User: The target is a RidA family protein: MPAPQECRPHPAHHAVPSPPETHPTKRSRIVETKAFNPWSWQDQFDFSQAVEVSGVQRTVYCAGQISCDANGKSLYPGDMEAQFHRALDNLEQVLDRAGGLKLADVVRLNYYVTDVPAFLEAVPKVGARLQAAGCKPASTVLCVLGLAQPESMIGLEATACA
The starting design is an 81-residue minibinder: SAQKALNRKTAADGRRILDIIVKFKAETDSGEADNTSSIALRKFFLQNYVLALELSDDPEARASAQEIKDSYKRRTGEDLN

Backbone model:
Amino acid sequence: MPAPQECRPHPAHHAVPSPPETHPTKRSRIVETKAFNPWSWQDQFDFSQAVEVSGVQRTVYCAGQISCDANGKSLYPGDMEAQFHRALDNLEQVLDRAGGLKLADVVRLNYYVTDVPAFLEAVPKVGARLQAAGCKPASTVLCVLGLAQPESMIGLEATACA
Amino acid sequence: SAQKALNRKTAADGRRILDIIVKFKAETDSGEADNTSSIALRKFFLQNYVLALELSDDPEARASAQEIKDSYKRRTGEDLN
Repeated sequence: MPAPQECRPHPAHHAVPSPPETHPTKRSRIVETKAFNPWSWQDQFDFSQAVEVSGVQRTVYCAGQISCDANGKSLYPGDMEAQFHRALDNLEQVLDRAGGLKLADVVRLNYYVTDVPAFLEAVPKVGARLQAAGCKPASTVLCVLGLAQPESMIGLEATACA
Repeated sequence: SAQKALNRKTAADGRRILDIIVKFKAETDSGEADNTSSIALRKFFLQNYVLALELSDDPEARASAQEIKDSYKRRTGEDLN
């Protein structure tokens, strides 16, 4: 006697379907994001308690980005704000190289900092850049003893979806 | 000890966060910026730093927590709580 699964295999459904469109575009997106905030104290901050992402076709896990040039030379020692901007510049270049992604496609952003007060002082100016880019990820800030380069004060670890 | 050094760093950083809050408040009061959300975030961090010092079994750490709370009240007119 057929199992309940007999309703699943239907000969018409096993046929090779016609292409749904003339051809797909590389920038066609069906990705949806949804923020979940069970409480409101974070509303005055630049993050969501959770971000759901659905319809993802690809996920890009970025290596940590620090304030360095294309040869890995450390830039802006002692200057958290400048390092923060440069790490974001480097992240944008990585995202662009990964198929033209932008900061708006980042759904998770981890901050690794060596100086919490310096980070807190810099955040308003750099936060405006993130807001303008539509970058509203789930985020974590961690204070660490050090980063890959001794002069690095901040590292950014992003995950992007498209 | 490693714990005493961490407590002293926590206290020193807490004082720096308080200085940032006072600076942002002055900028907001003068109309140079609206730092209300920025103040709230820094207050959240400072509250956590002070709590860690208050819960320490190190009397120096607890004294630092009280000094920071007193300074916050004096400089902002509000209780840190």
How does it sit?

Expert: All structures and binding outcomes here are computed predictions, not assay results. On the binder's first helix, Asp13, Arg16, Ile17 and Ile20 surround target Pro117, and Phe24 meets target Pro124. Binder Arg16 and Lys23 form salt bridges with target Asp115 and Glu121, respectively.

On its second helix, Leu41, Arg42 and Phe45 gather around target Leu120. Binder Ser37 and Ala40 lie against target Gln44, and binder Phe44 against target Trp41.

User: True or false: the binder swap Ser37Pro strengthens predicted binding.

Expert: False; predicted binding gets weaker. Serine rests against target Gln44, while the mutant has no reliable placement. Proline lacks a backbone amide hydrogen and may unsettle the second helix.

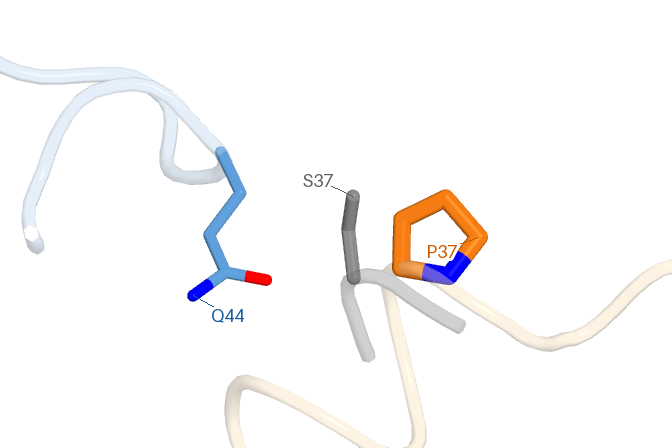
Ser37Pro beside target Gln44, with the old side chain gray, the new one orange and target residues blue. These views use one predicted model apiece and draw its polar contacts as dashes; the text goes by what most predictions agree on, which may be fewer bonds.

User: Does Phe24Lys + Leu41Ile retain less predicted affinity than the parent sequence?

Expert: Yes, it is predicted to retain less. In the parent sequence, Phe24 covers target Pro124, and Leu41 touches target Phe45 and Leu120. Added charge or altered branching could disturb these nonpolar contacts, but the mutant's pose is too uncertain to tell.

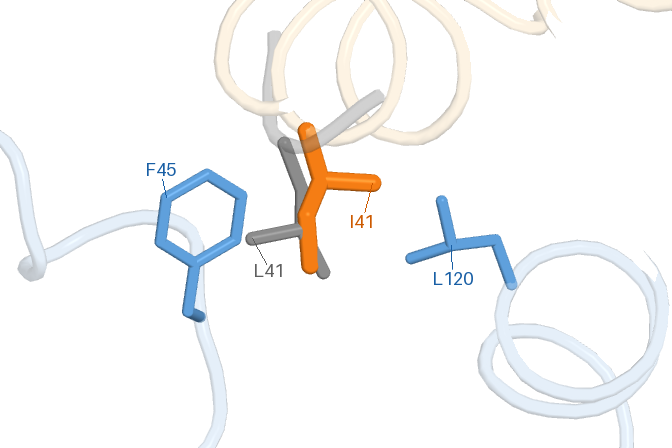
Leu41Ile with target Phe45 and Leu120.

User: Could Ala40Val + Tyr49Phe boost modelled binding?

Expert: No, it likely reduces modelled binding. Valine adds bulk beside target Gln44, and phenylalanine removes a hydroxyl from a residue that only grazes target Val116. Without a dependable pose, the cause stays open.

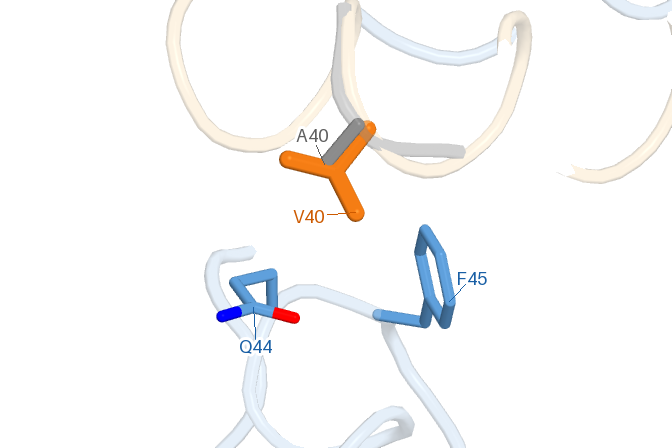
Ala40Val with target Gln44 and Phe45.

User: Ser37Leu + Phe45Leu: good idea or bad idea for binding?

Expert: Bad idea; predicted binding drops sharply. The swaps enlarge the residue beside target Gln44 and remove a ring lying on target Val116 and Leu120. No trustworthy pose emerges, and either could be responsible.

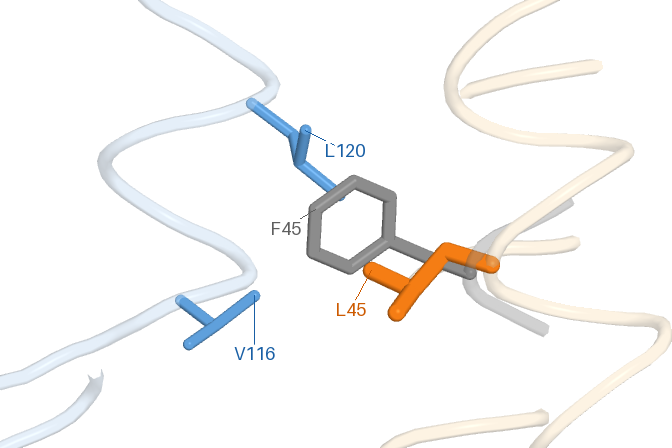
Phe45Leu with target Val116 and Leu120.

User: True or false: Asn35Leu + Ser37Pro strengthens computed binding.

Expert: False; computed binding is essentially unchanged, so the parent sequence stays. Binder loop residue 35, previously without steady contact, now brushes target Pro124, while the proline only skims target Gln44 and Phe45. Since Ser37Pro alone does worse, the leucine seems to offset its cost.

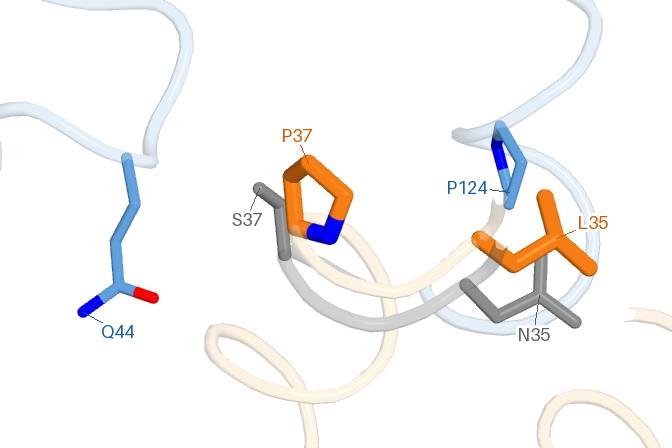
Ser37Pro and Asn35Leu with target Gln44 and Pro124.

User: Does Asn35Leu + Phe45Tyr retain less predicted affinity than the parent sequence?

Expert: No, it is predicted to hold more, and becomes the parent sequence. The leucine settles on target Pro124, plausibly a better nonpolar match than asparagine. The tyrosine keeps target Leu120 but loses Val116. Binder Phe24 gains target Glu121, while binder Leu41 loses target Leu120. Neither swap is tested alone.

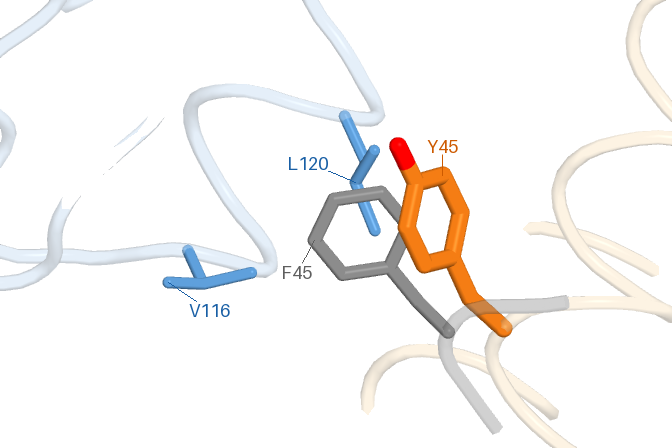
Phe45Tyr with target Val116 and Leu120.

User: Could Arg42Trp boost modelled binding?

Expert: Yes, it likely boosts modelled binding, and it is carried forward. Like arginine, tryptophan hydrogen-bonds to the backbone of target Leu120 and presses against Leu120 and Pro124. This nonpolar patch may prefer an uncharged neighbor. Binder Leu41 and Tyr45 regain target Leu120 and Val116, respectively, though binder Phe24 loses target Pro124.

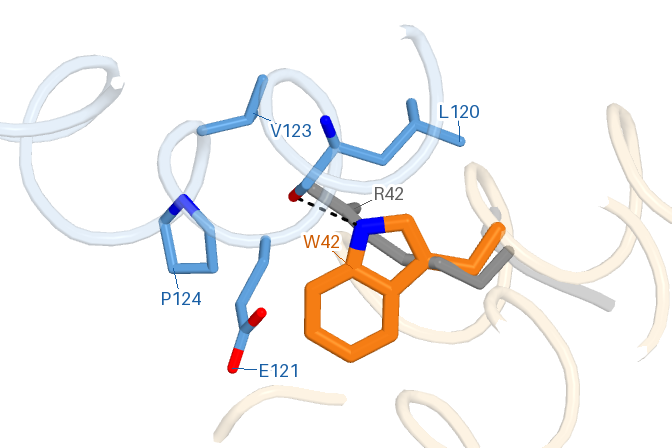
Arg42Trp with target Leu120, Glu121, Val123 and Pro124.

User: Ile20Lys + Ser37Leu: good idea or bad idea?

Expert: Bad idea; predicted binding falls steeply, with no reliable pose. Lysine puts a charge where isoleucine fits against target Pro117 and Glu121, and leucine adds bulk near target Gln44 and Phe45. Both mutants containing Ser37Leu fare much worse, but neither isolates it.

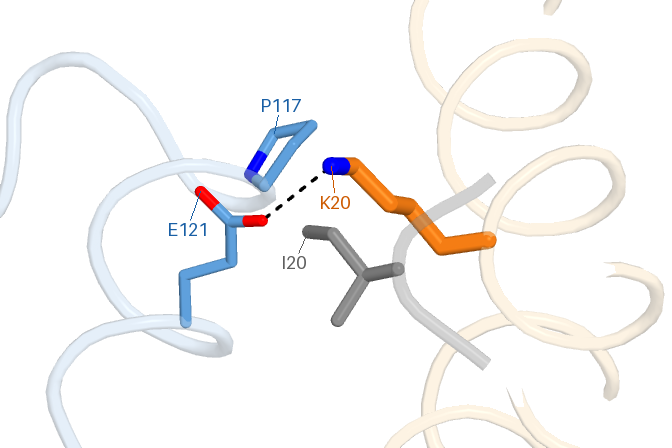
Ile20Lys with target Pro117 and Glu121.

User: True or false: Ile20Val + Ala40Met strengthens predicted binding.

Expert: False; predicted binding weakens. The shorter valine keeps target Glu121 but loses Pro117. Methionine leans on target Gln44, which alanine only grazes in the parent sequence. Losing the proline contact may explain the decline, though methionine could contribute.

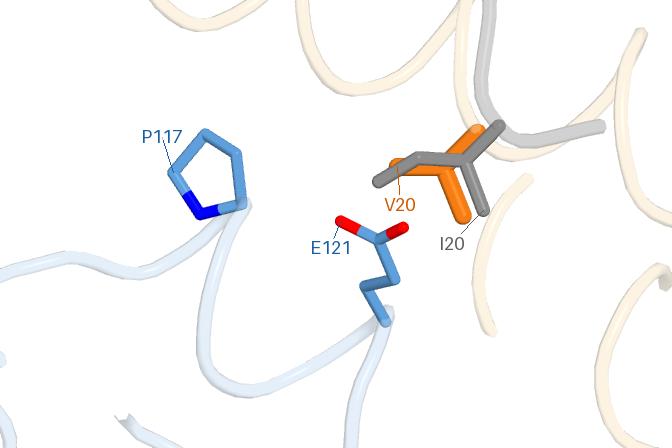
Ile20Val with target Pro117 and Glu121.

User: Does Asp13Glu + Tyr45Glu retain less computed affinity than the parent sequence?

Expert: Yes, its computed affinity is lower. Binder residue 13 still touches target Pro117, while residue 45 keeps target Leu120 but loses Val116. A carboxylate on that hydrophobic surface is the likelier problem, although the swaps are not separated.

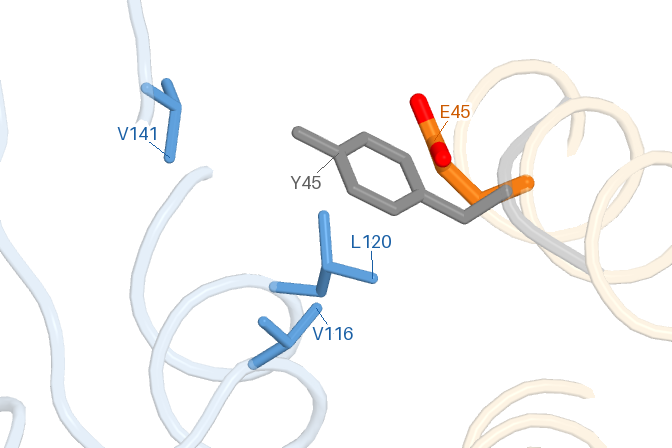
Tyr45Glu with target Val116, Leu120 and Val141.

User: Could Ser37Gly + Leu41Ile boost modelled binding?

Expert: No, modelled binding likely declines. Glycine still skims target Gln44 but no longer Phe45, and isoleucine keeps target Phe45 while losing Leu120. Glycine's flexibility may loosen the helix, or isoleucine's branching may fit less well.

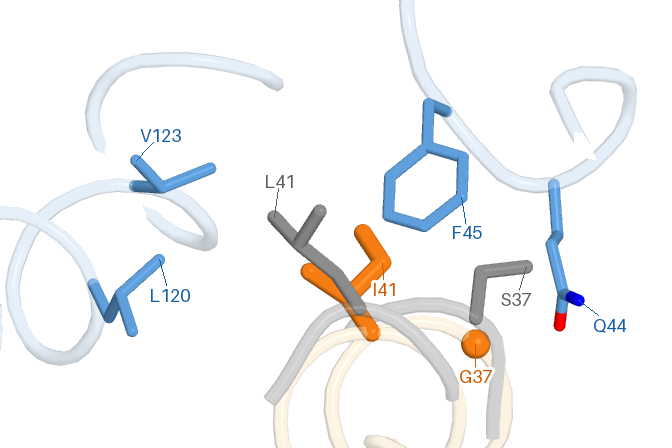
Leu41Ile and Ser37Gly with target Gln44, Phe45, Leu120 and Val123.

User: Ile20Arg: good idea or bad idea?

Expert: Bad idea; expected affinity drops a long way. Arginine forms a salt bridge with target Glu121 but gives up Pro117, and binder Lys23 loses its own bridge to that glutamate. Binder Leu35 also leaves target Pro124, and binder Trp42 loses its hydrogen bond. The new ion pair apparently cannot repay those losses.

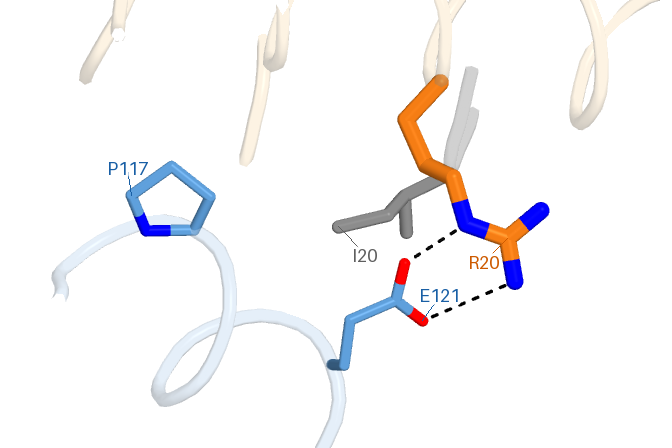
Ile20Arg with target Pro117 and Glu121.

User: True or false: Trp42Ala + Phe44Trp strengthens predicted binding.

Expert: True, predicted binding improves greatly, making this the parent sequence. Binder Phe44 only brushes target Trp41, whereas the larger tryptophan lies against both target Trp41 and Phe45. Alanine gives up the hydrogen bond and most contact with target Leu120, while binder Phe24 regains target Pro124. Broader aromatic packing may drive the gain, but the space freed at position 42 could matter too.

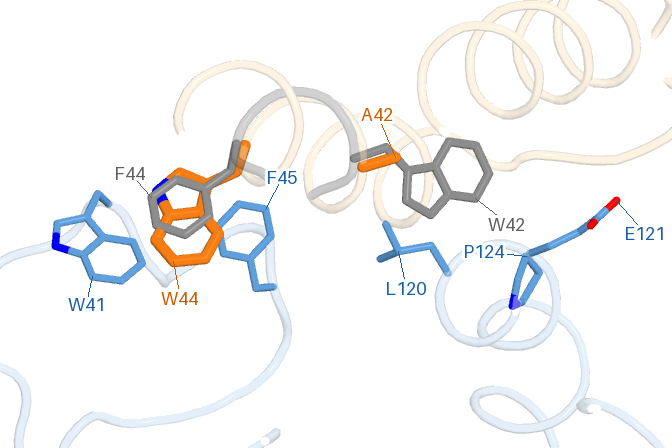
Trp42Ala and Phe44Trp with target Trp41, Phe45, Leu120, Glu121 and Pro124.

User: Does Leu41Glu + Tyr45Phe retain less predicted affinity than the parent sequence?

Expert: Yes, it is predicted to retain less. Glutamate keeps target Phe45 and Leu120 but loses Val123, while phenylalanine preserves tyrosine's contacts with target Val116 and Leu120. Charge among nonpolar residues is a plausible cause, though the missing hydroxyl may also count.

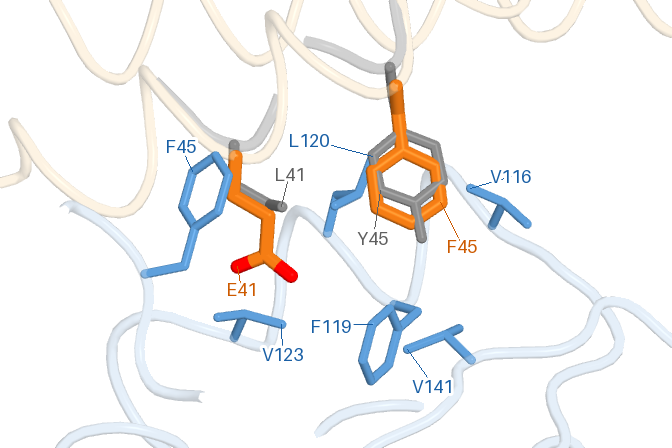
Leu41Glu and Tyr45Phe with target Phe45, Val116, Leu120 and Val123.

User: Could Tyr45Val boost modelled binding?

Expert: No, modelled binding likely stays level, and tyrosine is kept. Valine holds target Leu120 but loses Val116, suggesting that neither the ring nor that second contact is essential in this background.

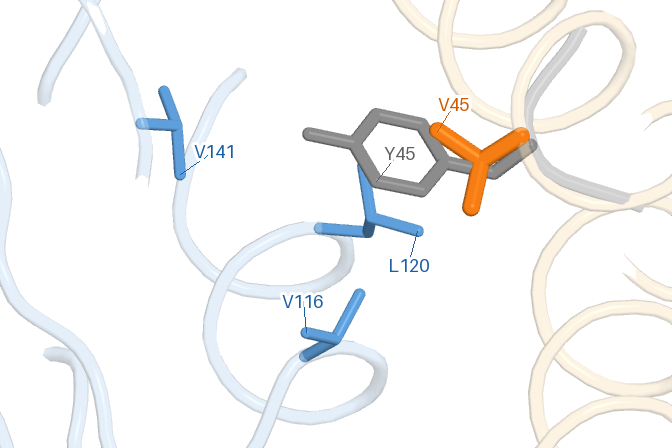
Tyr45Val with target Val116, Leu120 and Val141.

User: Which design comes out best?

Expert: The one carrying Asn35Leu + Arg42Ala + Phe44Trp + Phe45Tyr, which has a confidently modelled interface and is predicted to bind far better than the start: SAQKALNRKTAADGRRILDIIVKFKAETDSGEADLTSSIALAKWYLQNYVLALELSDDPEARASAQEIKDSYKRRTGEDLN

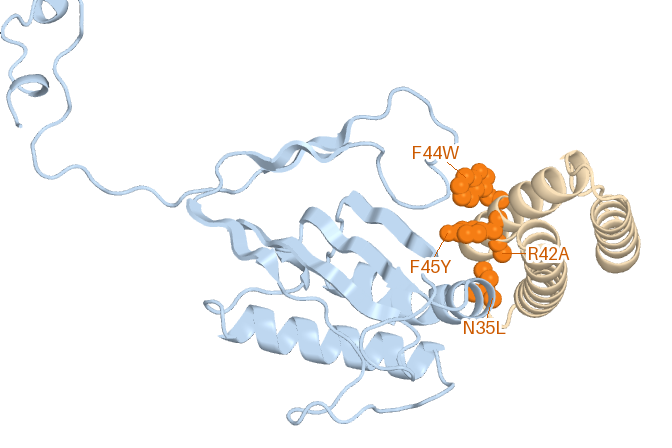
The whole final complex, with the target pale blue, the binder pale orange and side chains that differ from the start as orange spheres.

User: What does this target want from a binder?

Expert: The predictions favor nonpolar cover over target Pro117, Leu120 and Pro124, supplied by binder Ile17, Ile20, Phe24, Leu35 and Leu41. Binder Arg16 and Lys23 add salt bridges to target Asp115 and Glu121, though neither is varied. A large aromatic at binder position 44, against target Trp41 and Phe45, is favored together with alanine at 42. Binder position 45 accepts tyrosine or valine against target Leu120.

The predictions disfavor arginine at binder position 20, even with its salt bridge. Less certainly, because those swaps come paired, they disfavor lysine or valine at 20, charge at 24, 41 or 45, isoleucine at 41 and added bulk at 40. Position 37 is best left as serine.